The starting design is an 86-residue minibinder against 30S ribosomal protein S7 from Candidatus Hodgkinia cicadicola.

Target sequence: MSRNRKVNNTVFSYSDKCLMLSKLINYIMRDGKKRMAMLILKKSLDYINDRLHINPLKVLYEAVDNVTPYIEVRNMRIGGVSYQIPIDIPVDRRLGLGLRWMVDAAKQRREVTAWLRLAWEIIDSVLRKSSSFKRRETMHNLAKNNQAFAHMGW

Starting binder: GLQEMIDVLKKYRKELRKLRKRTKSKAIKKEISFLLRKIKQFFSEARSGDDVPEWLARYNFQFLSDYSEHLIKKVRKRIETGDDHD

Here is the predicted structure of the unmutated complex.
Amino acid sequence: MSRNRKVNNTVFSYSDKCLMLSKLINYIMRDGKKRMAMLILKKSLDYINDRLHINPLKVLYEAVDNVTPYIEVRNMRIGGVSYQIPIDIPVDRRLGLGLRWMVDAAKQRREVTAWLRLAWEIIDSVLRKSSSFKRRETMHNLAKNNQAFAHMGW
Amino acid sequence: GLQEMIDVLKKYRKELRKLRKRTKSKAIKKEISFLLRKIKQFFSEARSGDDVPEWLARYNFQFLSDYSEHLIKKVRKRIETGDDHD
């Protein structure tokens, strides 16, 4: 029987989709410069549209779904011994965390402009080869490897 | 255009208000109320224009339209099949 990792990776609700662009703008924004963050997002979505000929919102939704974690590990000290304990991420925290990871990863890319860095992080996240996707997979693998300790997280 | 998006959302608003009165589910009433607040916010932002540029309004319209269609279909089906409960 295959692993049930996909059982815990739920599709975002429609209310989450309504909030996605506003949250993304806020994570891009620096020093209160909302108009610059909006311009970066606009140019990124326009680039995705022009290059892929796919609705950039659908591309963005799939990218964020791919990079959003649903489980993490927490270091806890129990009886003088440190453990890495798998803990489910609350549903209301997941979207924000995925968006933050994607924006953080985009900032580390080598493309010339901010909007190109964001656009390619999104595209690569759909293709499951972005550094934000790899970050999610690393966290999920760590949680899987520590499942023996899952009962200790309360 | 912007006027066309507003007209479409007004149609959804009317149907959503009707369904909110009909449903027995408190959870569905809350979900409809959330969507209605977002539609009201869209109308407010469309009037001002300065806070939300047209390209962003178009994307927001796409989400609101899709959500409205989904929720209307879901609620109608639950009422018709008798599954309209919390």

The binder lays its third helix across a largely helical face of the target. At one end, its P53, W55 and L56 cover the target's L21, I25, M38, L41 and K42. Its Y59 and F63 follow, meeting the target's K17, C18, L21, L45 and L57, and its Y67 and H70 rest on the target's Y14. From the second helix, F34 reaches the target's S15.

Every structure and every effect on binding here is computed, not measured. Each variant is built on the best design so far, its parent, and compared with it.

## Variant 1

In the binder, F34 touches the target's S15, and L56 lies against the target's L21 and I25. How does F34E+L56R compare with the parent?

Prediction: It probably falls far short.

The model cannot place this binder reliably. Both mutations put charge where a hydrophobic side chain meets the target, so either could be responsible.

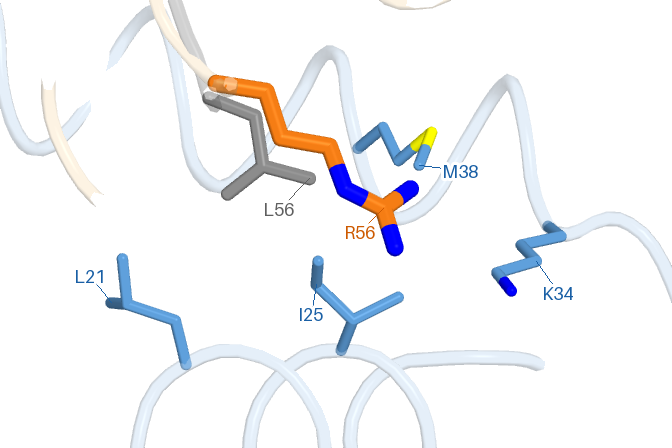
L56R laid onto the parent's pose near the target's L21, I25, K34 and M38, with the old side chain gray, the new one orange and target residues blue. The close-ups each come from a single predicted structure, whose polar contacts are dashed; some don't hold up in repeat predictions, and the text doesn't count them.

## Variant 2

L56I alone changes the leucine that meets the target's L21 and I25. In which direction does binding move, if at all?

Prediction: Steeply downward.

No dependable pose emerges. Isoleucine is just as greasy as leucine but branches closer to the backbone, which suggests that shape matters here.

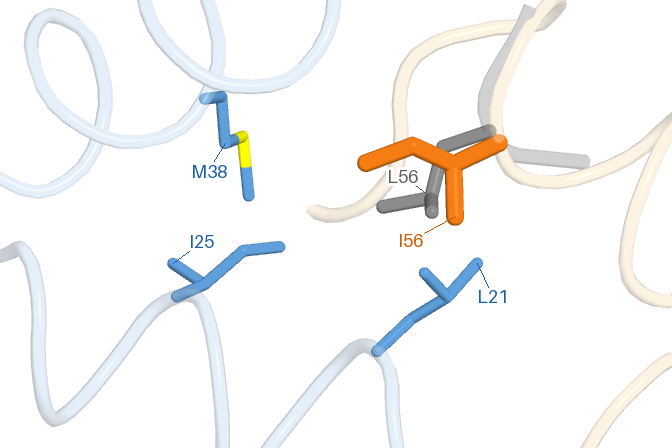
L56I with the target's L21, I25 and M38.

## Variant 3

The binder's F34 and H70 touch the target's S15 and Y14, respectively. If it carries F34N+H70F, does binding get stronger?

Prediction: No, it is expected to weaken.

The placement becomes uncertain. Asparagine gives up a large nonpolar surface and phenylalanine gives up histidine's polar nitrogens, but we cannot tell which matters.

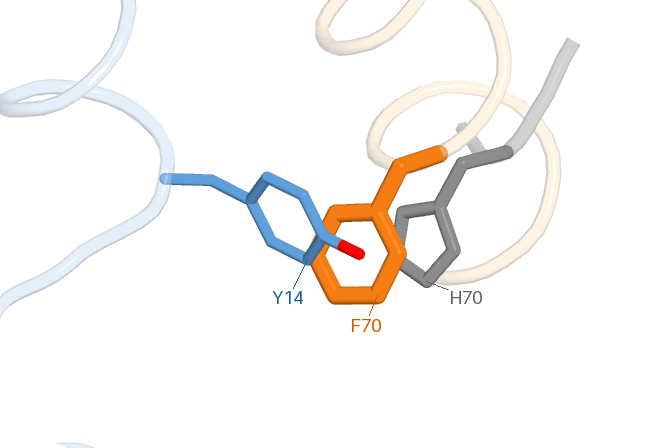
H70F beside the target's Y14.

## Variant 4

The binder's N60 only grazes the target's L21. Could N60D cost it some of its grip?

Prediction: Yes, the modelled grip loosens greatly.

The complex has no trustworthy arrangement. Aspartate is about the size of asparagine, so the likely problem is a charge that is costly to shield from water beside a leucine.

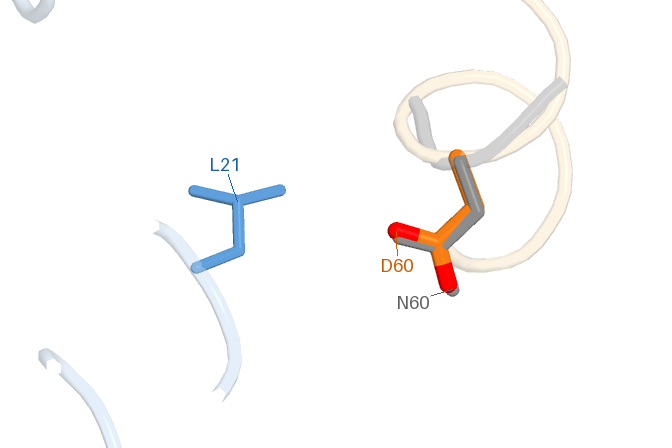
N60D laid onto the parent's pose, next to the target's L21.

## Variant 5

The binder's Q62 brushes the target's N55 and L57, while Y67 leans on the target's Y14. Does Q62H+Y67L favour or disfavour complex formation?

Prediction: Formation is strongly disfavoured.

The model finds no convincing placement. Losing the aromatic ring against the target's Y14 is a plausible cause, though the histidine may contribute.

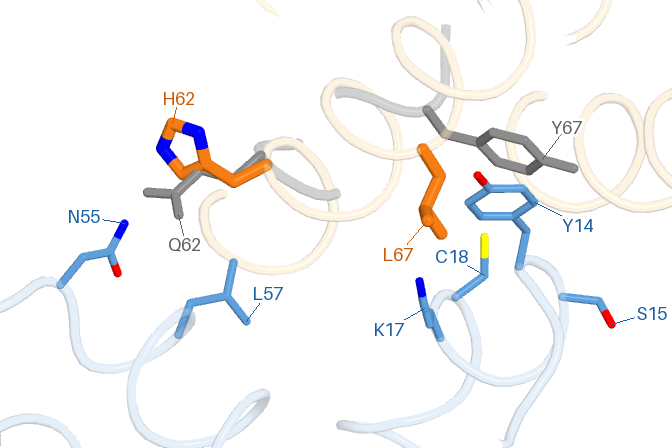
Q62H+Y67L among the target's Y14, S15, K17, C18, N55 and L57.

## Variant 6

L56F+Y67M alters the binder's contacts with the target's L21 and I25 at one position and Y14 at the other. How does it measure up to the parent?

Prediction: It probably does much worse.

Both replacements are hydrophobic, yet the pose is unresolved. Phenylalanine may crowd the leucine's site, or flexible methionine may be a poor substitute for a flat ring.

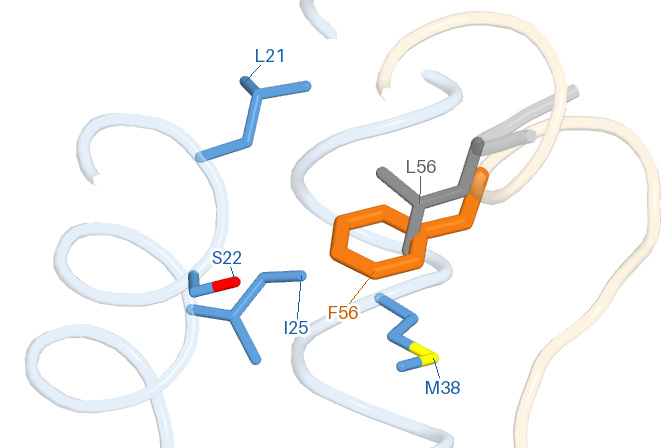
L56F with the target's L21, S22, I25 and M38.

## Variant 7

The binder's I28 has no lasting contact with the target, and K38 just reaches the target's L19. Which way does I28M+K38Q shift binding?

Prediction: Upward, with binding expected to improve.

Neither new residue holds a steady contact, although the binder's Y67 now also meets the target's C18. Removing a positive charge may help against a target rich in lysine and arginine, but the contacts do not explain the gain or assign it to either mutation. Both carry forward in the new parent.

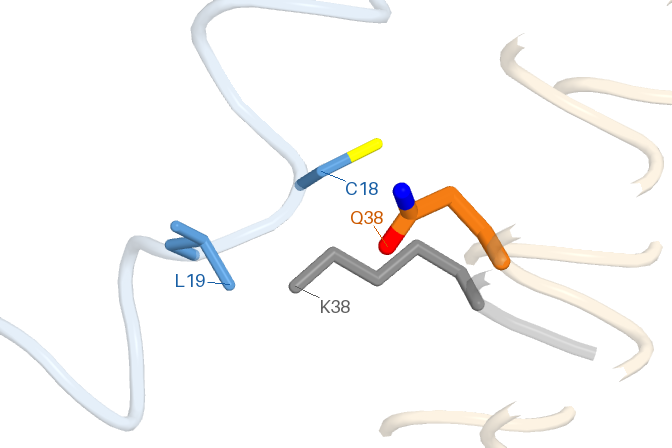
K38Q near the target's C18 and L19.

## Variant 8

The binder's Q38 makes no steady contact, whereas Y59 starts out against the target's L21, L45 and L57. Would Q38I+Y59R strengthen binding?

Prediction: No, it would weaken sharply.

No reliable pose remains. A charged arginine seems poorly suited to a cluster of leucines, though the isoleucine is not tested separately.

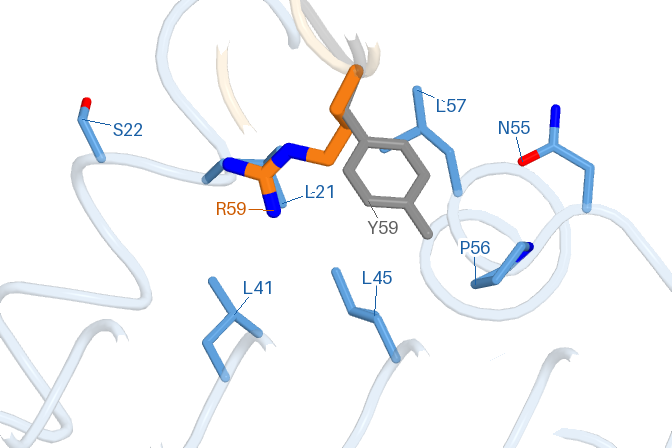
Y59R laid onto the parent's pose, among target residues including L21, L45 and L57.

## Variant 9

The binder's W55 spreads over the target's M38, L41 and K42. Could W55Q loosen its hold?

Prediction: No, the modelled hold tightens greatly.

Q55 keeps only the target's K42, and its neighbours rearrange. The binder's L56 and Y59 leave the target's L21, with L56 now occupying the tryptophan's former patch, and F63 parts from the target's Y61. The binder's F34 gains the target's L19, while V52 settles against the target's R35 and D50 forms a salt bridge with it.

The bulky tryptophan apparently prevents a better seating of the helix, so a residue with many contacts can still be a hindrance. W55Q joins the parent.

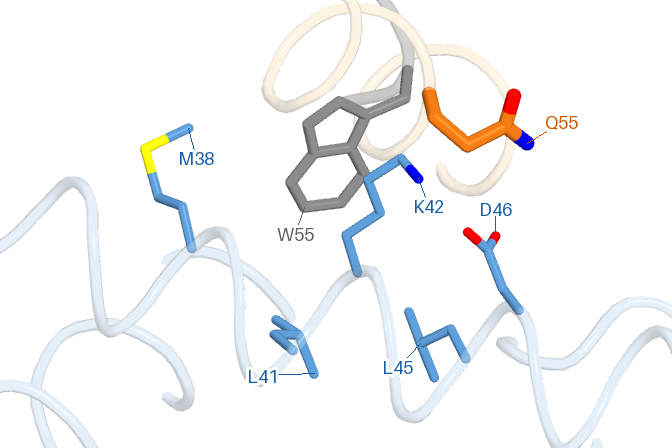
W55Q with the target's M38, L41, K42, L45 and D46.

## Variant 10

The binder's Q55 now touches the target's K42, and H70 meets the target's Y14. Is the complex favoured or disfavoured by Q55W+H70Y?

Prediction: It is heavily disfavoured.

Y70 keeps the target's Y14. W55 reclaims the target's M38, L41 and K42, and the binder's L56 returns to the target's L21. The salt bridge disappears, along with the recent gains at the binder's F34 and V52. This reversal points to tryptophan, although H70Y may share the cost.

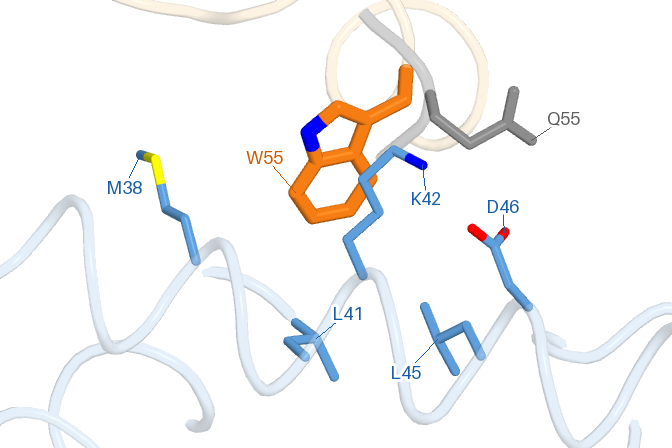
Q55W with the target's M38, L41, K42, L45 and D46.

## Variant 11

The binder's D66 skims the target's Y14, and Y67 covers the target's Y14, S15 and C18. How does D66L+Y67V fare against the parent?

Prediction: It probably fares far worse.

The binder adopts a different pose, with L66 against the target's Y14, K17, C18 and L21, and V67 against the target's M38. Adding a greasy side chain while removing the ring may encourage this less favourable seating.

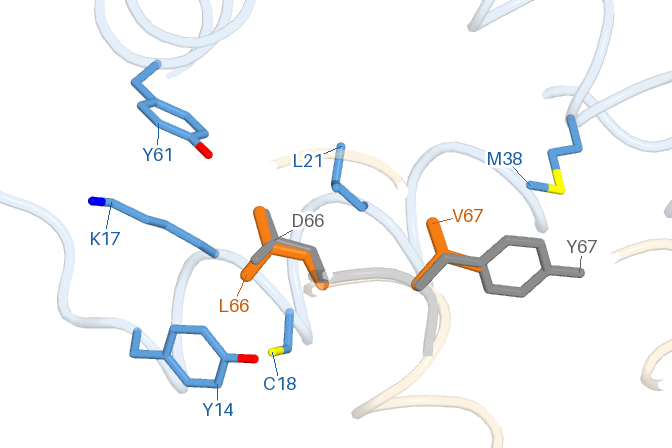
D66L+Y67V with the old binder laid onto the new pose, near target residues including Y14, C18 and M38.

## Variant 12

The binder's L56 sits on the target's M38, L41 and K42, and F63 on the target's K17 and L57. Which way does binding go with L56R+F63L?

Prediction: Downward, by a wide margin.

The model cannot settle on a pose. Arginine would bring positive charge to a mostly nonpolar patch beside a lysine, a likely penalty, while the share of F63L is unknown.

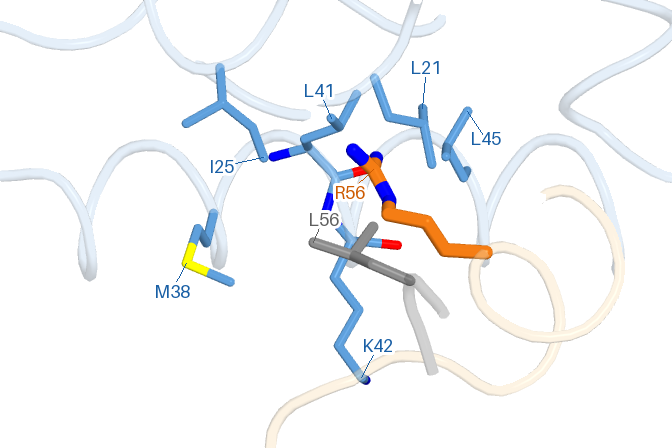
L56R laid onto the parent's pose, near target residues including M38, L41 and K42.

## Variant 13

The binder's Q55 and L56 both touch the target's K42, with L56 also covering the target's M38 and L41. Would Q55R+L56K bind more strongly?

Prediction: No, it is expected to bind much more weakly.

Again the placement is unreliable. Both new side chains could repel the target's K42, and the leucine's hydrophobic fit is probably lost too.

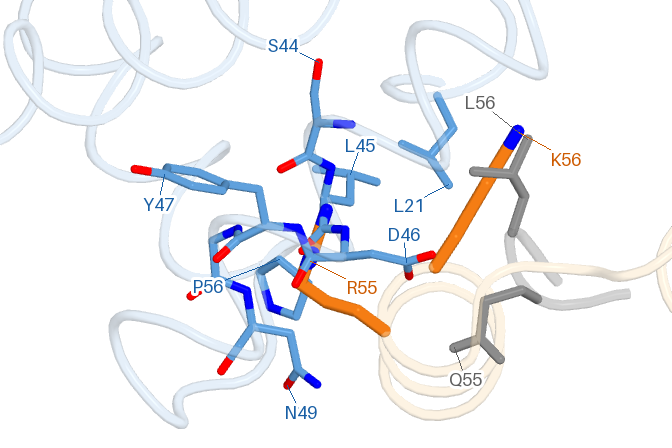
Q55R+L56K laid onto the parent's pose, with target residues including L21, L45, D46 and N49.

## Variant 14

The binder's P53 rests on the target's M38, and F63 contacts the target's K17 and L57. Might P53A+F63I cost some grip?

Prediction: No, the computed grip tightens.

A53 scarcely reaches the target's M38. I63 meets the target's Y14, K17 and C18, and the binder's F34 also gains that cysteine. A compact side chain may nestle better against this target helix, or alanine may relax the start of the binder's third helix. Neither mutation is isolated, and both pass into the parent.

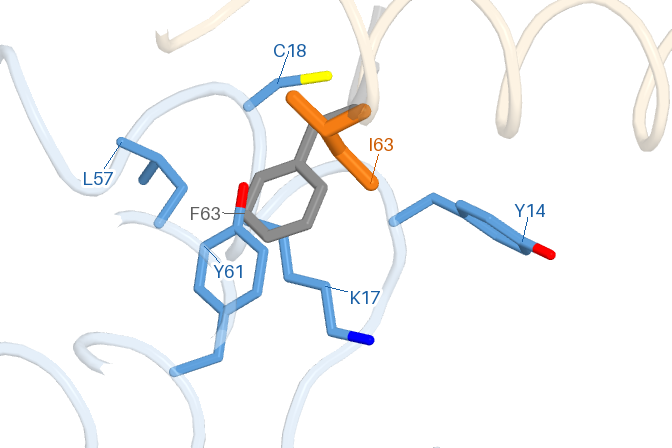
F63I with the target's Y14, K17, C18, L57 and Y61.

## Variant 15

The binder's Y67 lies against the target's Y14 and C18. Does Y67Q favour the complex or disfavour it?

Prediction: It disfavours it substantially.

Q67 touches the same residues, while the binder's Y59 loses the target's L57. Keeping the same neighbours need not preserve the quality of a contact: a flexible amide probably cannot replace tyrosine's broad, flat surface.

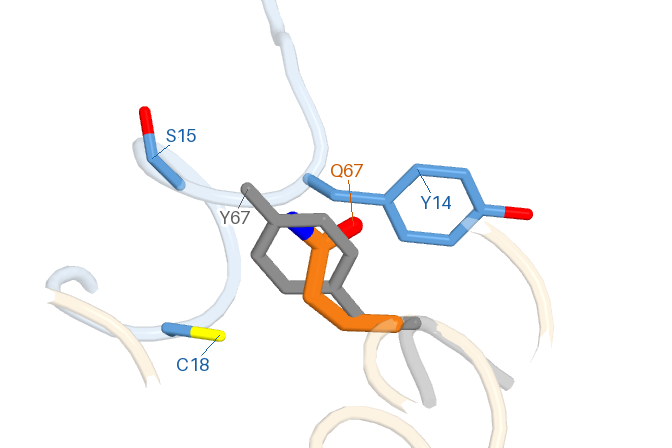
Y67Q beside the target's Y14, S15 and C18.

## Variant 16

The binder's L56 covers the target's M38, L41 and K42, and Y67 the target's Y14 and C18. Where does L56M+Y67V stand relative to the parent?

Prediction: It probably stands lower.

M56 keeps the same partners, and V67 adds the target's K17. The binder also gains a D51 salt bridge to the target's R35, a Q55 hydrogen bond to the target's K42 and a Q38 contact with the target's C18. However, its I63 leaves the target's Y14 and C18, and its V52 leaves the target's K42. The gains apparently fail to offset poorer packing, which could stem from either mutation.

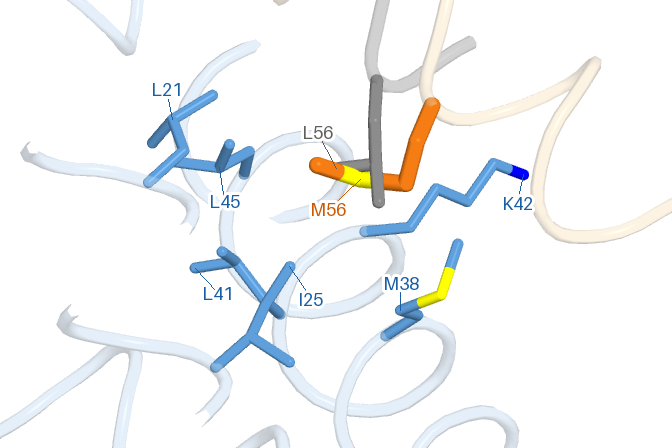
L56M with the target's L21, I25, M38, L41, K42 and L45.

## Variant 17

The binder's F34 meets the target's S15, C18 and L19. Its Y59 lies among the target's L45, N49, P56 and L57 and hydrogen-bonds to the target's D46, including its backbone. In which direction does F34Y+Y59Q move binding?

Prediction: Far downward.

No credible pose is found. Glutamine probably cannot reproduce tyrosine's combination of packing and hydrogen bonding, and the added hydroxyl at position 34 may also interfere.

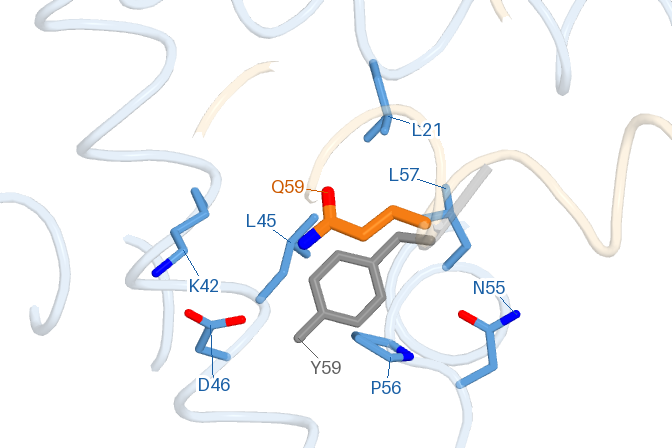
Y59Q laid onto the parent's pose, among target residues including L45, D46, P56 and L57.

## What the target wants

The best design is variant 14, carrying I28M+K38Q+P53A+W55Q+F63I. It is predicted to bind far better than the start, and its modelled interface is confident.

Final binder: GLQEMIDVLKKYRKELRKLRKRTKSKAMKKEISFLLRQIKQFFSEARSGDDVAEQLARYNFQILSDYSEHLIKKVRKRIETGDDHD

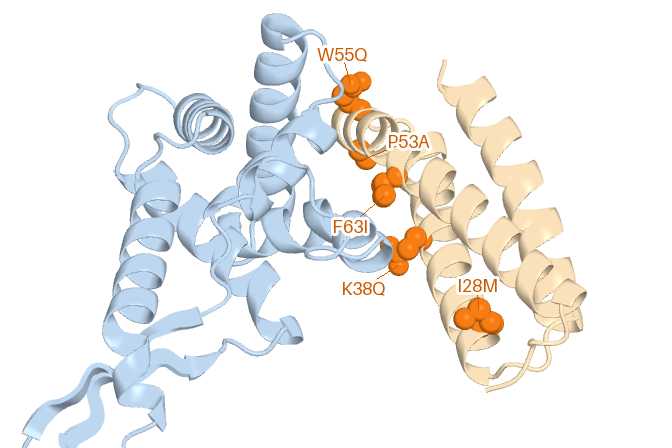
The final complex, with the target pale blue, the binder pale orange and the side chains that differ from the start as orange spheres.

The predictions favour a binder helix whose nonpolar side chains fit closely. The binder's L56 fills the target's M38, L41 and K42 patch, and Y59 combines packing near the target's L45 and L57 with hydrogen bonds to its D46. Around the target's Y14 and C18, they favour the aromatic Y67 and a compact I63, the latter tested only alongside A53. The binder's F34 and H70 complete that end, though neither is changed alone.

At the other end, they favour glutamine over tryptophan at binder position 55, which seems to let D50 and V52 reach the target's R35. Binder position 60, beside the target's L21, does better with neutral asparagine than with aspartate.

They argue against bulk at binder position 55, charge at 56, 59 or 60, and loss of the ring at 67. Even a conservative swap deserves caution, since every variant that replaces L56 is predicted to bind less well.